# Fitting a minibinder to a methyltransferase surface

The surface this binder covers is a short, hydrophobic strand surrounded by loops and helices. It belongs to a SAM-dependent methyltransferase from Flavobacteriales.

Target sequence: MNKTLLNIEIQNFIQKNINSDTSDLLLKGIPFETIDSKLIIEQIEAKKRCQKKLPTWFQAENIYYPNKLNIEQTSSETTAKYKANLITGDSLIDLTGGFGVDAYFFSKRIKQVTHCEINLELSEIVNHNIKILNTTNIKCLNESGIEVLKHADKPFDWIYIDPSRRDDSKQKFFYSQIVSPT

Starting minibinder, 72 residues: DDDDDDKAIIVVPTKGSPNQYQVIFIFNNDDDDDDDDDDDDDDIEELEKLVKLVIKIYDDLVERAEKKKRKK

All structures and binding outcomes here are computed, not measured. Each step mutates the baseline, the best binder so far, and its mutations carry forward only if predicted binding improves.

## The binder's strands and nearby loops

Problem: The starting binder has no reliably modelled position on the target. Would D4L/F27L, in a loop and the second strand, tighten or loosen its grip?

Solution: Neither, the prediction suggests. The binder remains unplaced, leaving no contacts to interpret.

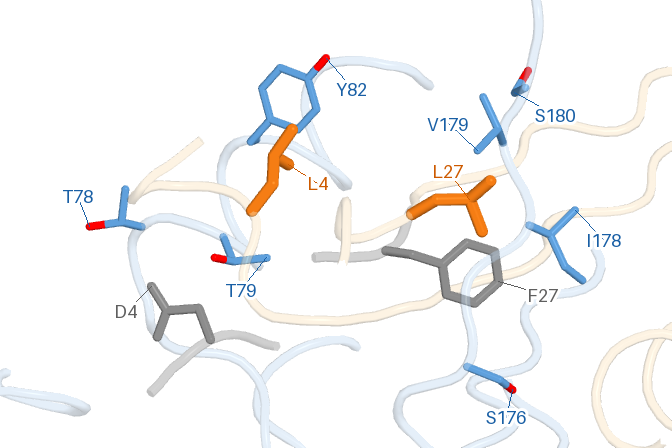
D4L/F27L near target T79, Y82 and I178, with old side chains gray, new ones orange and target residues blue. These views use one predicted model apiece and draw its polar contacts as dashes; the description keeps to bonds found in a majority of the models.

Problem: Would D6E/A8G, both in the first strand, leave this unplaced binder binding any differently?

Solution: No, predicted binding is essentially unchanged. A longer acid and a more flexible backbone still yield no clear placement.

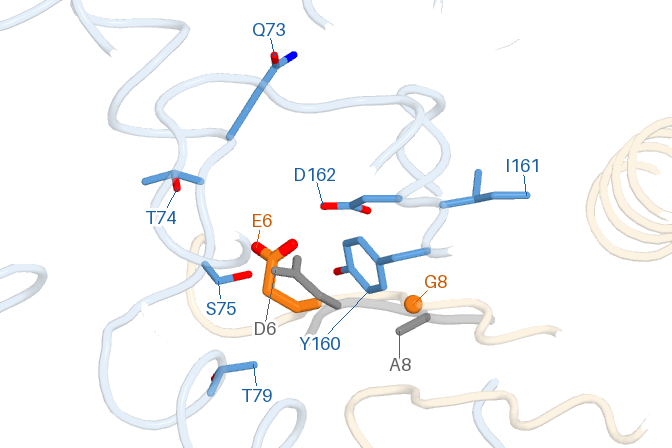
D6E/A8G beside target S75, T79 and Y160.

Problem: Does V11I/Q20E, at first-strand and loop positions with no known partners yet, damage the interface?

Solution: No, it is predicted to benefit binding, and both mutations enter the baseline. The binder now settles into place, with I11 making a backbone-to-backbone hydrogen bond to target I159, as paired strands do. Binder E20 finds no lasting partner. Isoleucine's extra bulk may help seat the strand, though this step cannot separate the mutations.

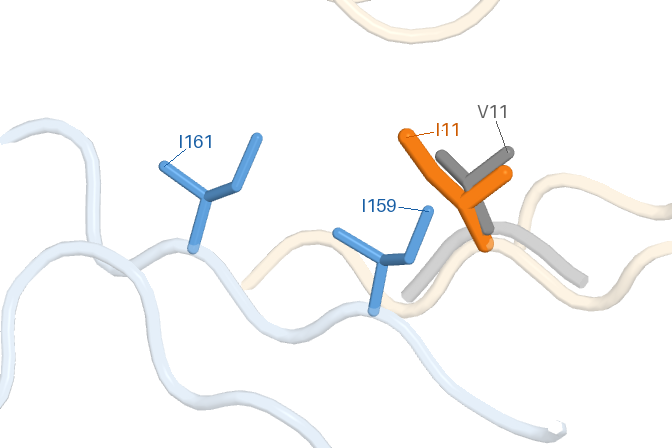
V11I beside target I159 and I161.

Problem: Binder F25, in the second strand, rests against target Y175, and V62, in the binder's helix, meets target P155. Would F25L/V62Y tighten or loosen the grip?

Solution: Loosen it greatly, by prediction. The binder no longer has a dependable position. Losing an aromatic contact or crowding the proline could each be responsible.

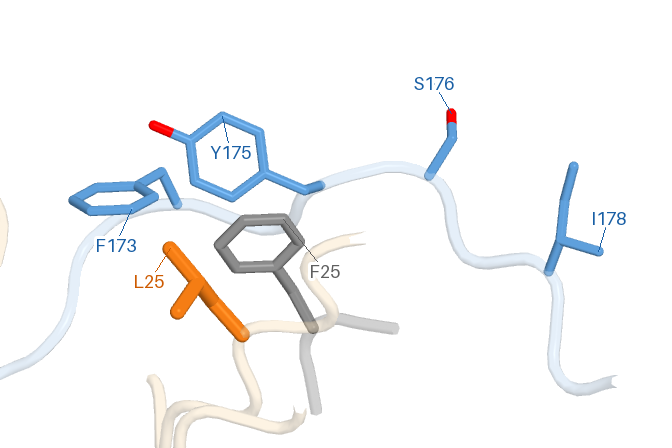
F25L near target F173, Y175 and I178.

Problem: Binder A8 sits against target Y160, while Y21, in the binder's second strand, grazes target V179. Would A8V/Y21Q make it bind any differently?

Solution: Yes, it is expected to bind more weakly. Its placement becomes uncertain. Branched valine may fit poorly beside target Y160, but the loss of the binder's tyrosine could also matter.

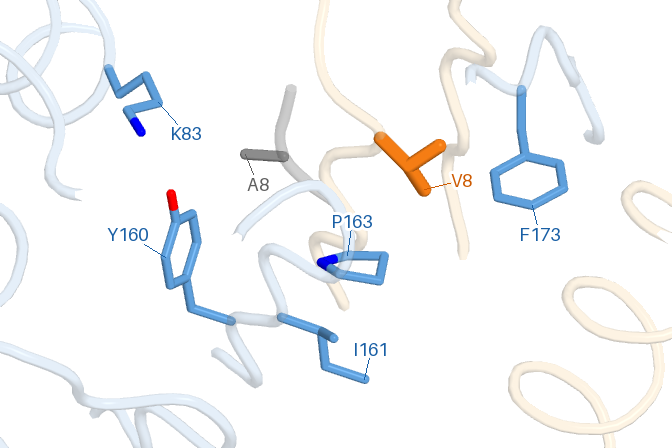
A8V near target K83, Y160 and P163.

## Where strand and helix meet the target

Problem: Binder F27 contacts target Y175. Y58, in the binder's helix, lies against target P155 and I159 and hydrogen-bonds to the backbone of target F156. Does F27L/Y58H damage the interface?

Solution: No, predicted binding improves, and both mutations are kept. Binder H58 preserves the tyrosine's contacts, while L27 has no steady partner at this point. The binder shifts, bringing its L61 against target D153. The smaller histidine may let the helix settle closer while still hydrogen-bonding, although F27L may contribute too.

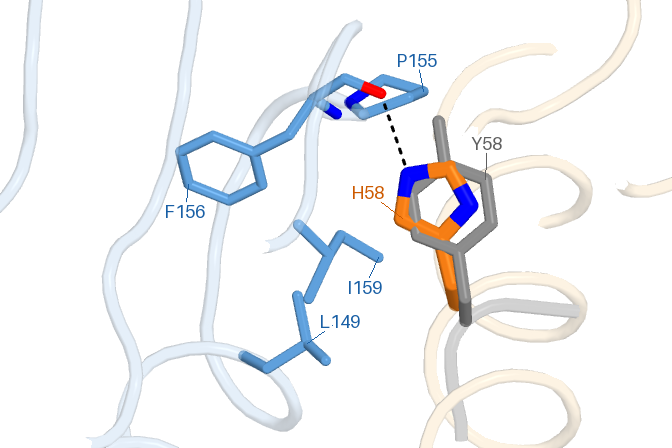
Y58H among target L149, P155, F156 and I159.

Problem: Binder D1, at the chain's tip, has no regular partner, while I11 bonds to the backbone of target I159. Would D1E/I11V tighten or loosen the grip?

Solution: Loosen it, according to the prediction. The binder moves, and its V11 only brushes target W158 and I159, without the hydrogen bond. Together with the earlier gain from V11I/Q20E, this suggests that isoleucine helps hold the backbones together.

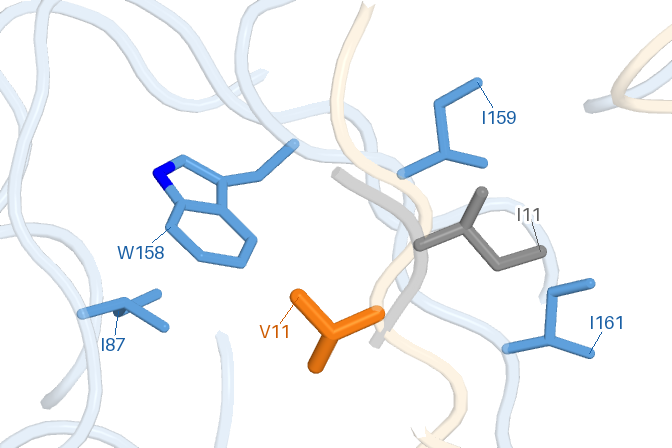
I11V near target I87, W158 and I159.

Problem: Binder I9 pairs its backbone with target I161 and leans on P163. The binder's helix sets I57 against target I146, L149 and K150. Would I9L/I57D change binding?

Solution: Yes, modelled binding is weaker. Binder L9 keeps the hydrogen bond but trades target P163 for I161, and binder D57 loses target I146. As the binder shifts, its R64 gains a hydrogen bond to the backbone of target L149. Putting a charge on a greasy patch is a plausible cost, as is reshaping position 9.

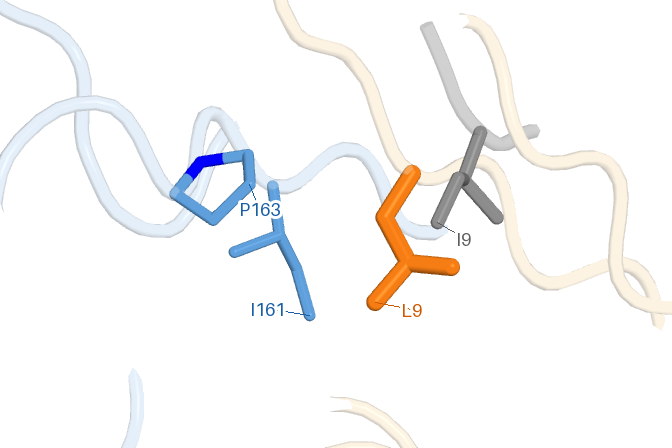
I9L beside target I161 and P163.

Problem: D3, in the binder's opening loop, skims target T79, and binder A8 meets target Y160. Does D3T/A8Q harm the interface?

Solution: Yes, binding is predicted to suffer. Yet binder Q8 nestles against and hydrogen-bonds with target K83, Y160 and D162, and the backbone of binder T3 bonds to target K53. The shifted binder also brings P13 to target D157 and Q22 to target Q177. These gains don't explain the loss, though burying a polar glutamine may cost more than its bonds repay.

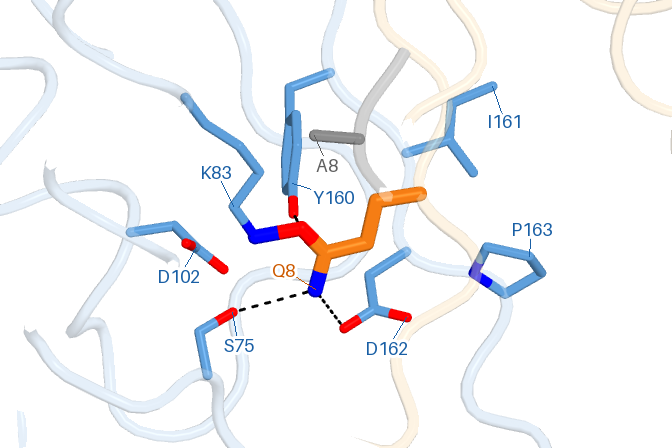
A8Q among target K83, Y160 and D162.

## The far end of the first strand

Problem: Binder D3 lightly touches target T79, and binder P13 just reaches target F156 and D157. Would D3N/P13A tighten or loosen the grip?

Solution: Neither, as modelled. Binder N3 grazes target K53, and A13 grazes target D157. A shift lets binder N19 hydrogen-bond to target S180, while binder Y21 pairs with the backbone of target V179 and meets P181. These additions bring no evident advantage.

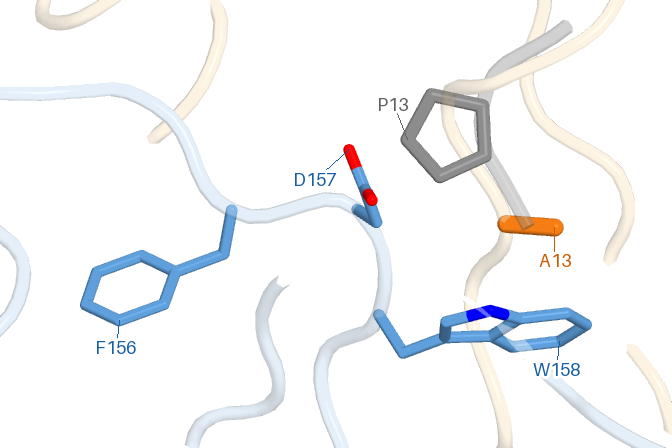
P13A beside target F156, D157 and W158.

Problem: Binder V12 lies against target W158, while the binder's terminal K72 makes no sustained contact. Would V12T/K72Q make it bind any differently?

Solution: Yes, far more strongly in the prediction, and this becomes the baseline. Binder T12 stays against target W158 and adds a hydrogen bond to the backbone of target D157. Binder D40 now meets target F174, while Q72 remains free. Threonine resembles valine in shape but carries a hydroxyl, so it can plausibly satisfy a polar backbone group without sacrificing packing. It is the likelier contributor, though never tested alone.

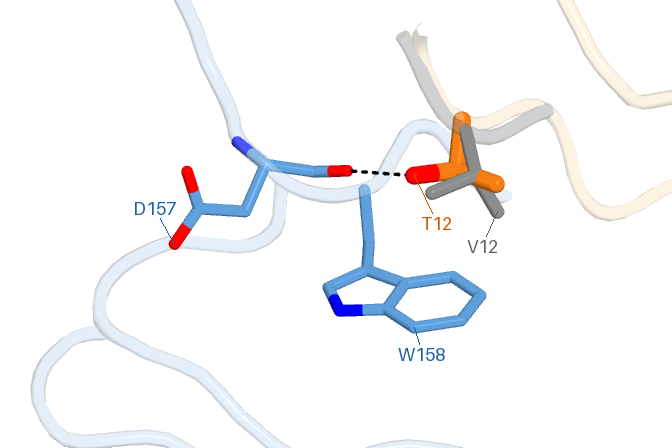
V12T beside target D157 and W158.

## The helix face and the interface rim

Problem: D5, in the binder's opening loop, brushes target Y175, and binder V62 rests on target P155. Does D5K/V62E damage the interface?

Solution: No, binding is expected to hold. Binder K5 skims target E72, Q73, D162 and R166, and binder E62 still meets target P155. The binder shifts, parting its D40 from target F174 and its A65 from target P155. Position 62 may be exposed enough to accommodate a charge.

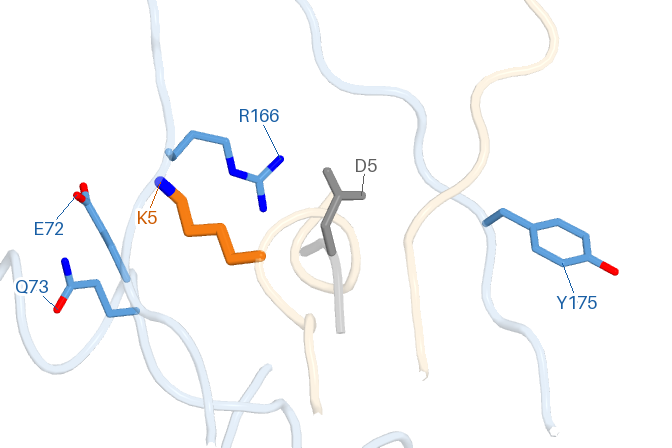
D5K near target E72, Q73, R166 and Y175.

Problem: Binder A8 contacts target Y160, and L50, on the binder's helix, contacts target I161 and R166. Would A8G/L50F tighten or loosen the grip?

Solution: Likely neither, by prediction. Binder F50 additionally reaches target I146, while G8 only grazes target Y160, I161 and P163. A shift brings binder I10 against target I87 and separates binder D40 from target F174. Gains and losses may cancel.

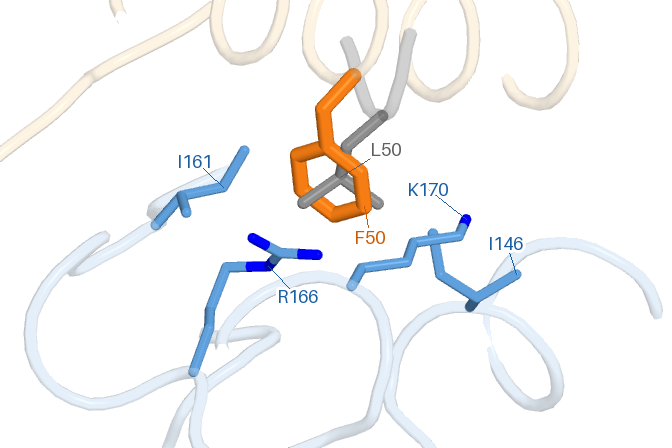
L50F among target I146, I161 and R166.

Problem: Binder D5 makes glancing contact with target Y175, as binder P13 does with target F156 and D157. Would D5M/P13Y change binding?

Solution: No, computed binding is much the same. Binder M5 lies against target T79, Y82 and K172. Binder Y13 meets target P155 and pairs with the backbone of D157, while binder Y21 engages target V179 and P181. However, the shifted binder loses the contacts of its D6 with target T79 and D40 with target F174, perhaps offsetting these additions.

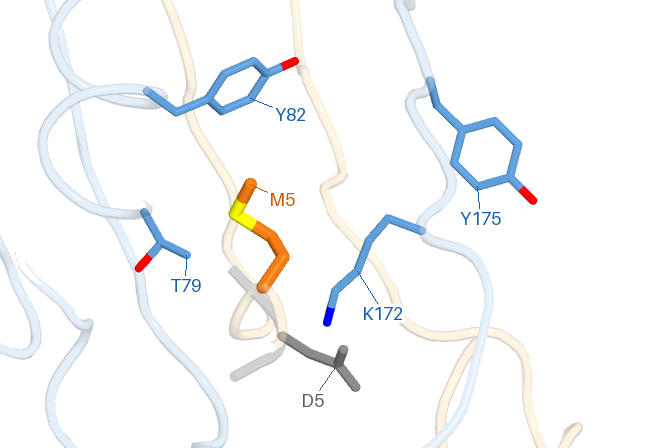
D5M near target T79, Y82 and K172.

Problem: Binder I9 bonds to the backbone of target I161 and touches P163, while D34, in a binder loop, has no steady partner. Does I9M/D34V hurt the interface?

Solution: Yes, predicted binding suffers. Binder M9 keeps the hydrogen bond but packs against target I161 instead of P163, and V34 stays free. The binder moves, bringing its V54 to target I161 and losing its D6 and D40 contacts. Leucine made the same trade at position 9, hinting that isoleucine's shape suits this spot.

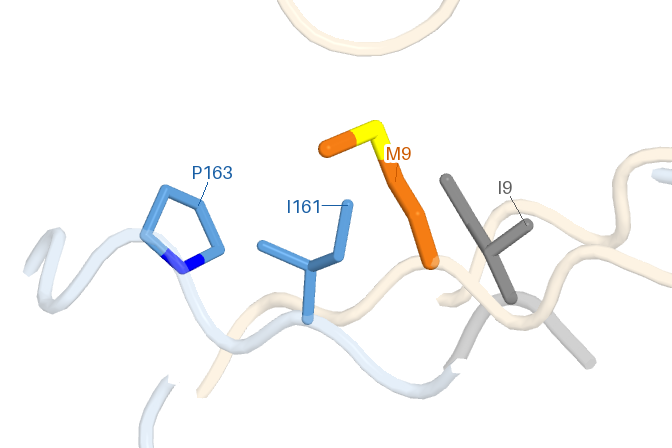
I9M beside target I161 and P163.

Problem: On the binder's helix, E46 has no lasting contact, while L61 nestles into the target loop from A152 to F156. Would E46D/L61Y tighten or loosen the grip?

Solution: Loosen it sharply, the prediction says. No trustworthy placement remains. Tyrosine may be too large for the loop, although aspartate could also destabilize the helix.

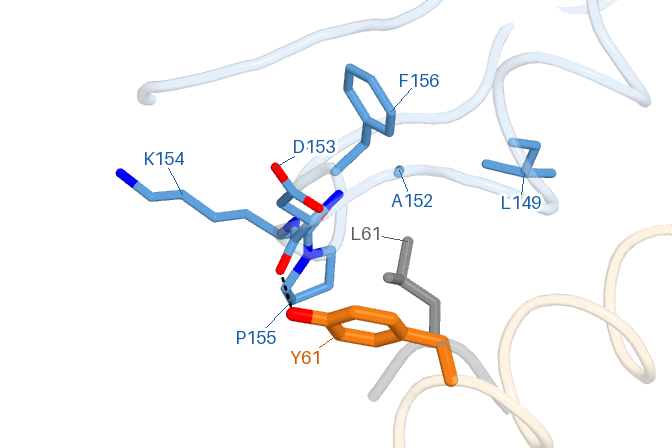
L61Y beside target L149 and the loop from A152 to F156.

Problem: Neither D4, in the binder's opening loop, nor I44, in its helix, consistently touches the target. Would D4I/I44L make it bind any differently?

Solution: No, essentially no differently in the prediction. Neither replacement finds a partner, which probably explains the result. Binder D40 loses target F174 without apparent cost.

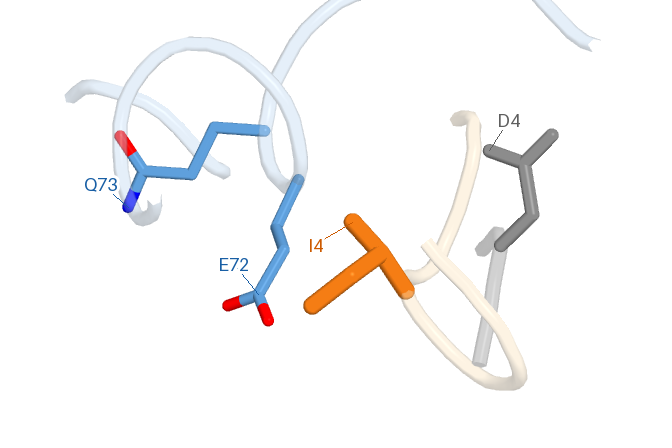
D4I near target E72 and Q73, with the previous binder overlaid on the new pose.

## What this target wants from a binder

The best design carries V11I/V12T/Q20E/F27L/Y58H/K72Q. It is predicted to bind far better than the start, with a confidently modelled interface.

Final sequence: DDDDDDKAIIITPTKGSPNEYQVIFILNNDDDDDDDDDDDDDDIEELEKLVKLVIKIHDDLVERAEKKKRKQ

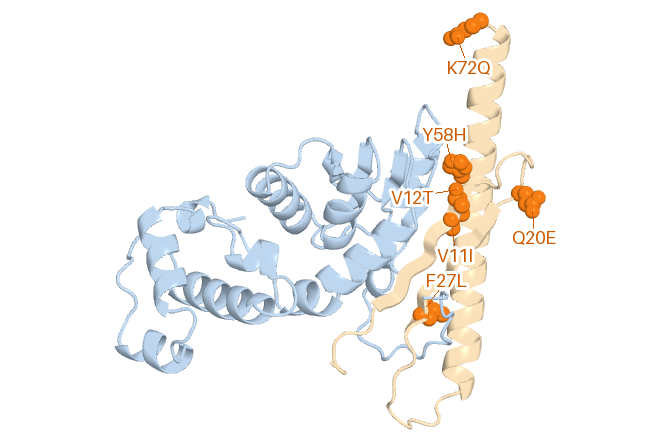
The final complex, with the target pale blue, the binder pale orange and side chains that differ from the start as orange spheres.

The predictions favor a binder strand that pairs with the target backbone at I159 and I161. On that strand, they prefer isoleucine at 9 and 11, a small residue at 8, and threonine at 12, which combines packing against target W158 with a hydrogen bond to target D157. Alongside, in the final model, binder F25 covers target I178, and binder L27 reaches target Y175 and S176.

They also favor a helix with hydrophobic side chains at binder positions 50, 54 and 57, histidine at 58 bonding to the backbone of target F156, and leucine at 61 fitting the loop around target P155.

Because mutations came in pairs, individual blame is uncertain, but the predictions discourage enlarging binder position 8, replacing the isoleucines at 9 or 11, putting aspartate at 57, shrinking F25, or placing tyrosine at 61 or 62. Extra contacts at the rim bring little predicted benefit, so the fit of the central strand and helix comes first.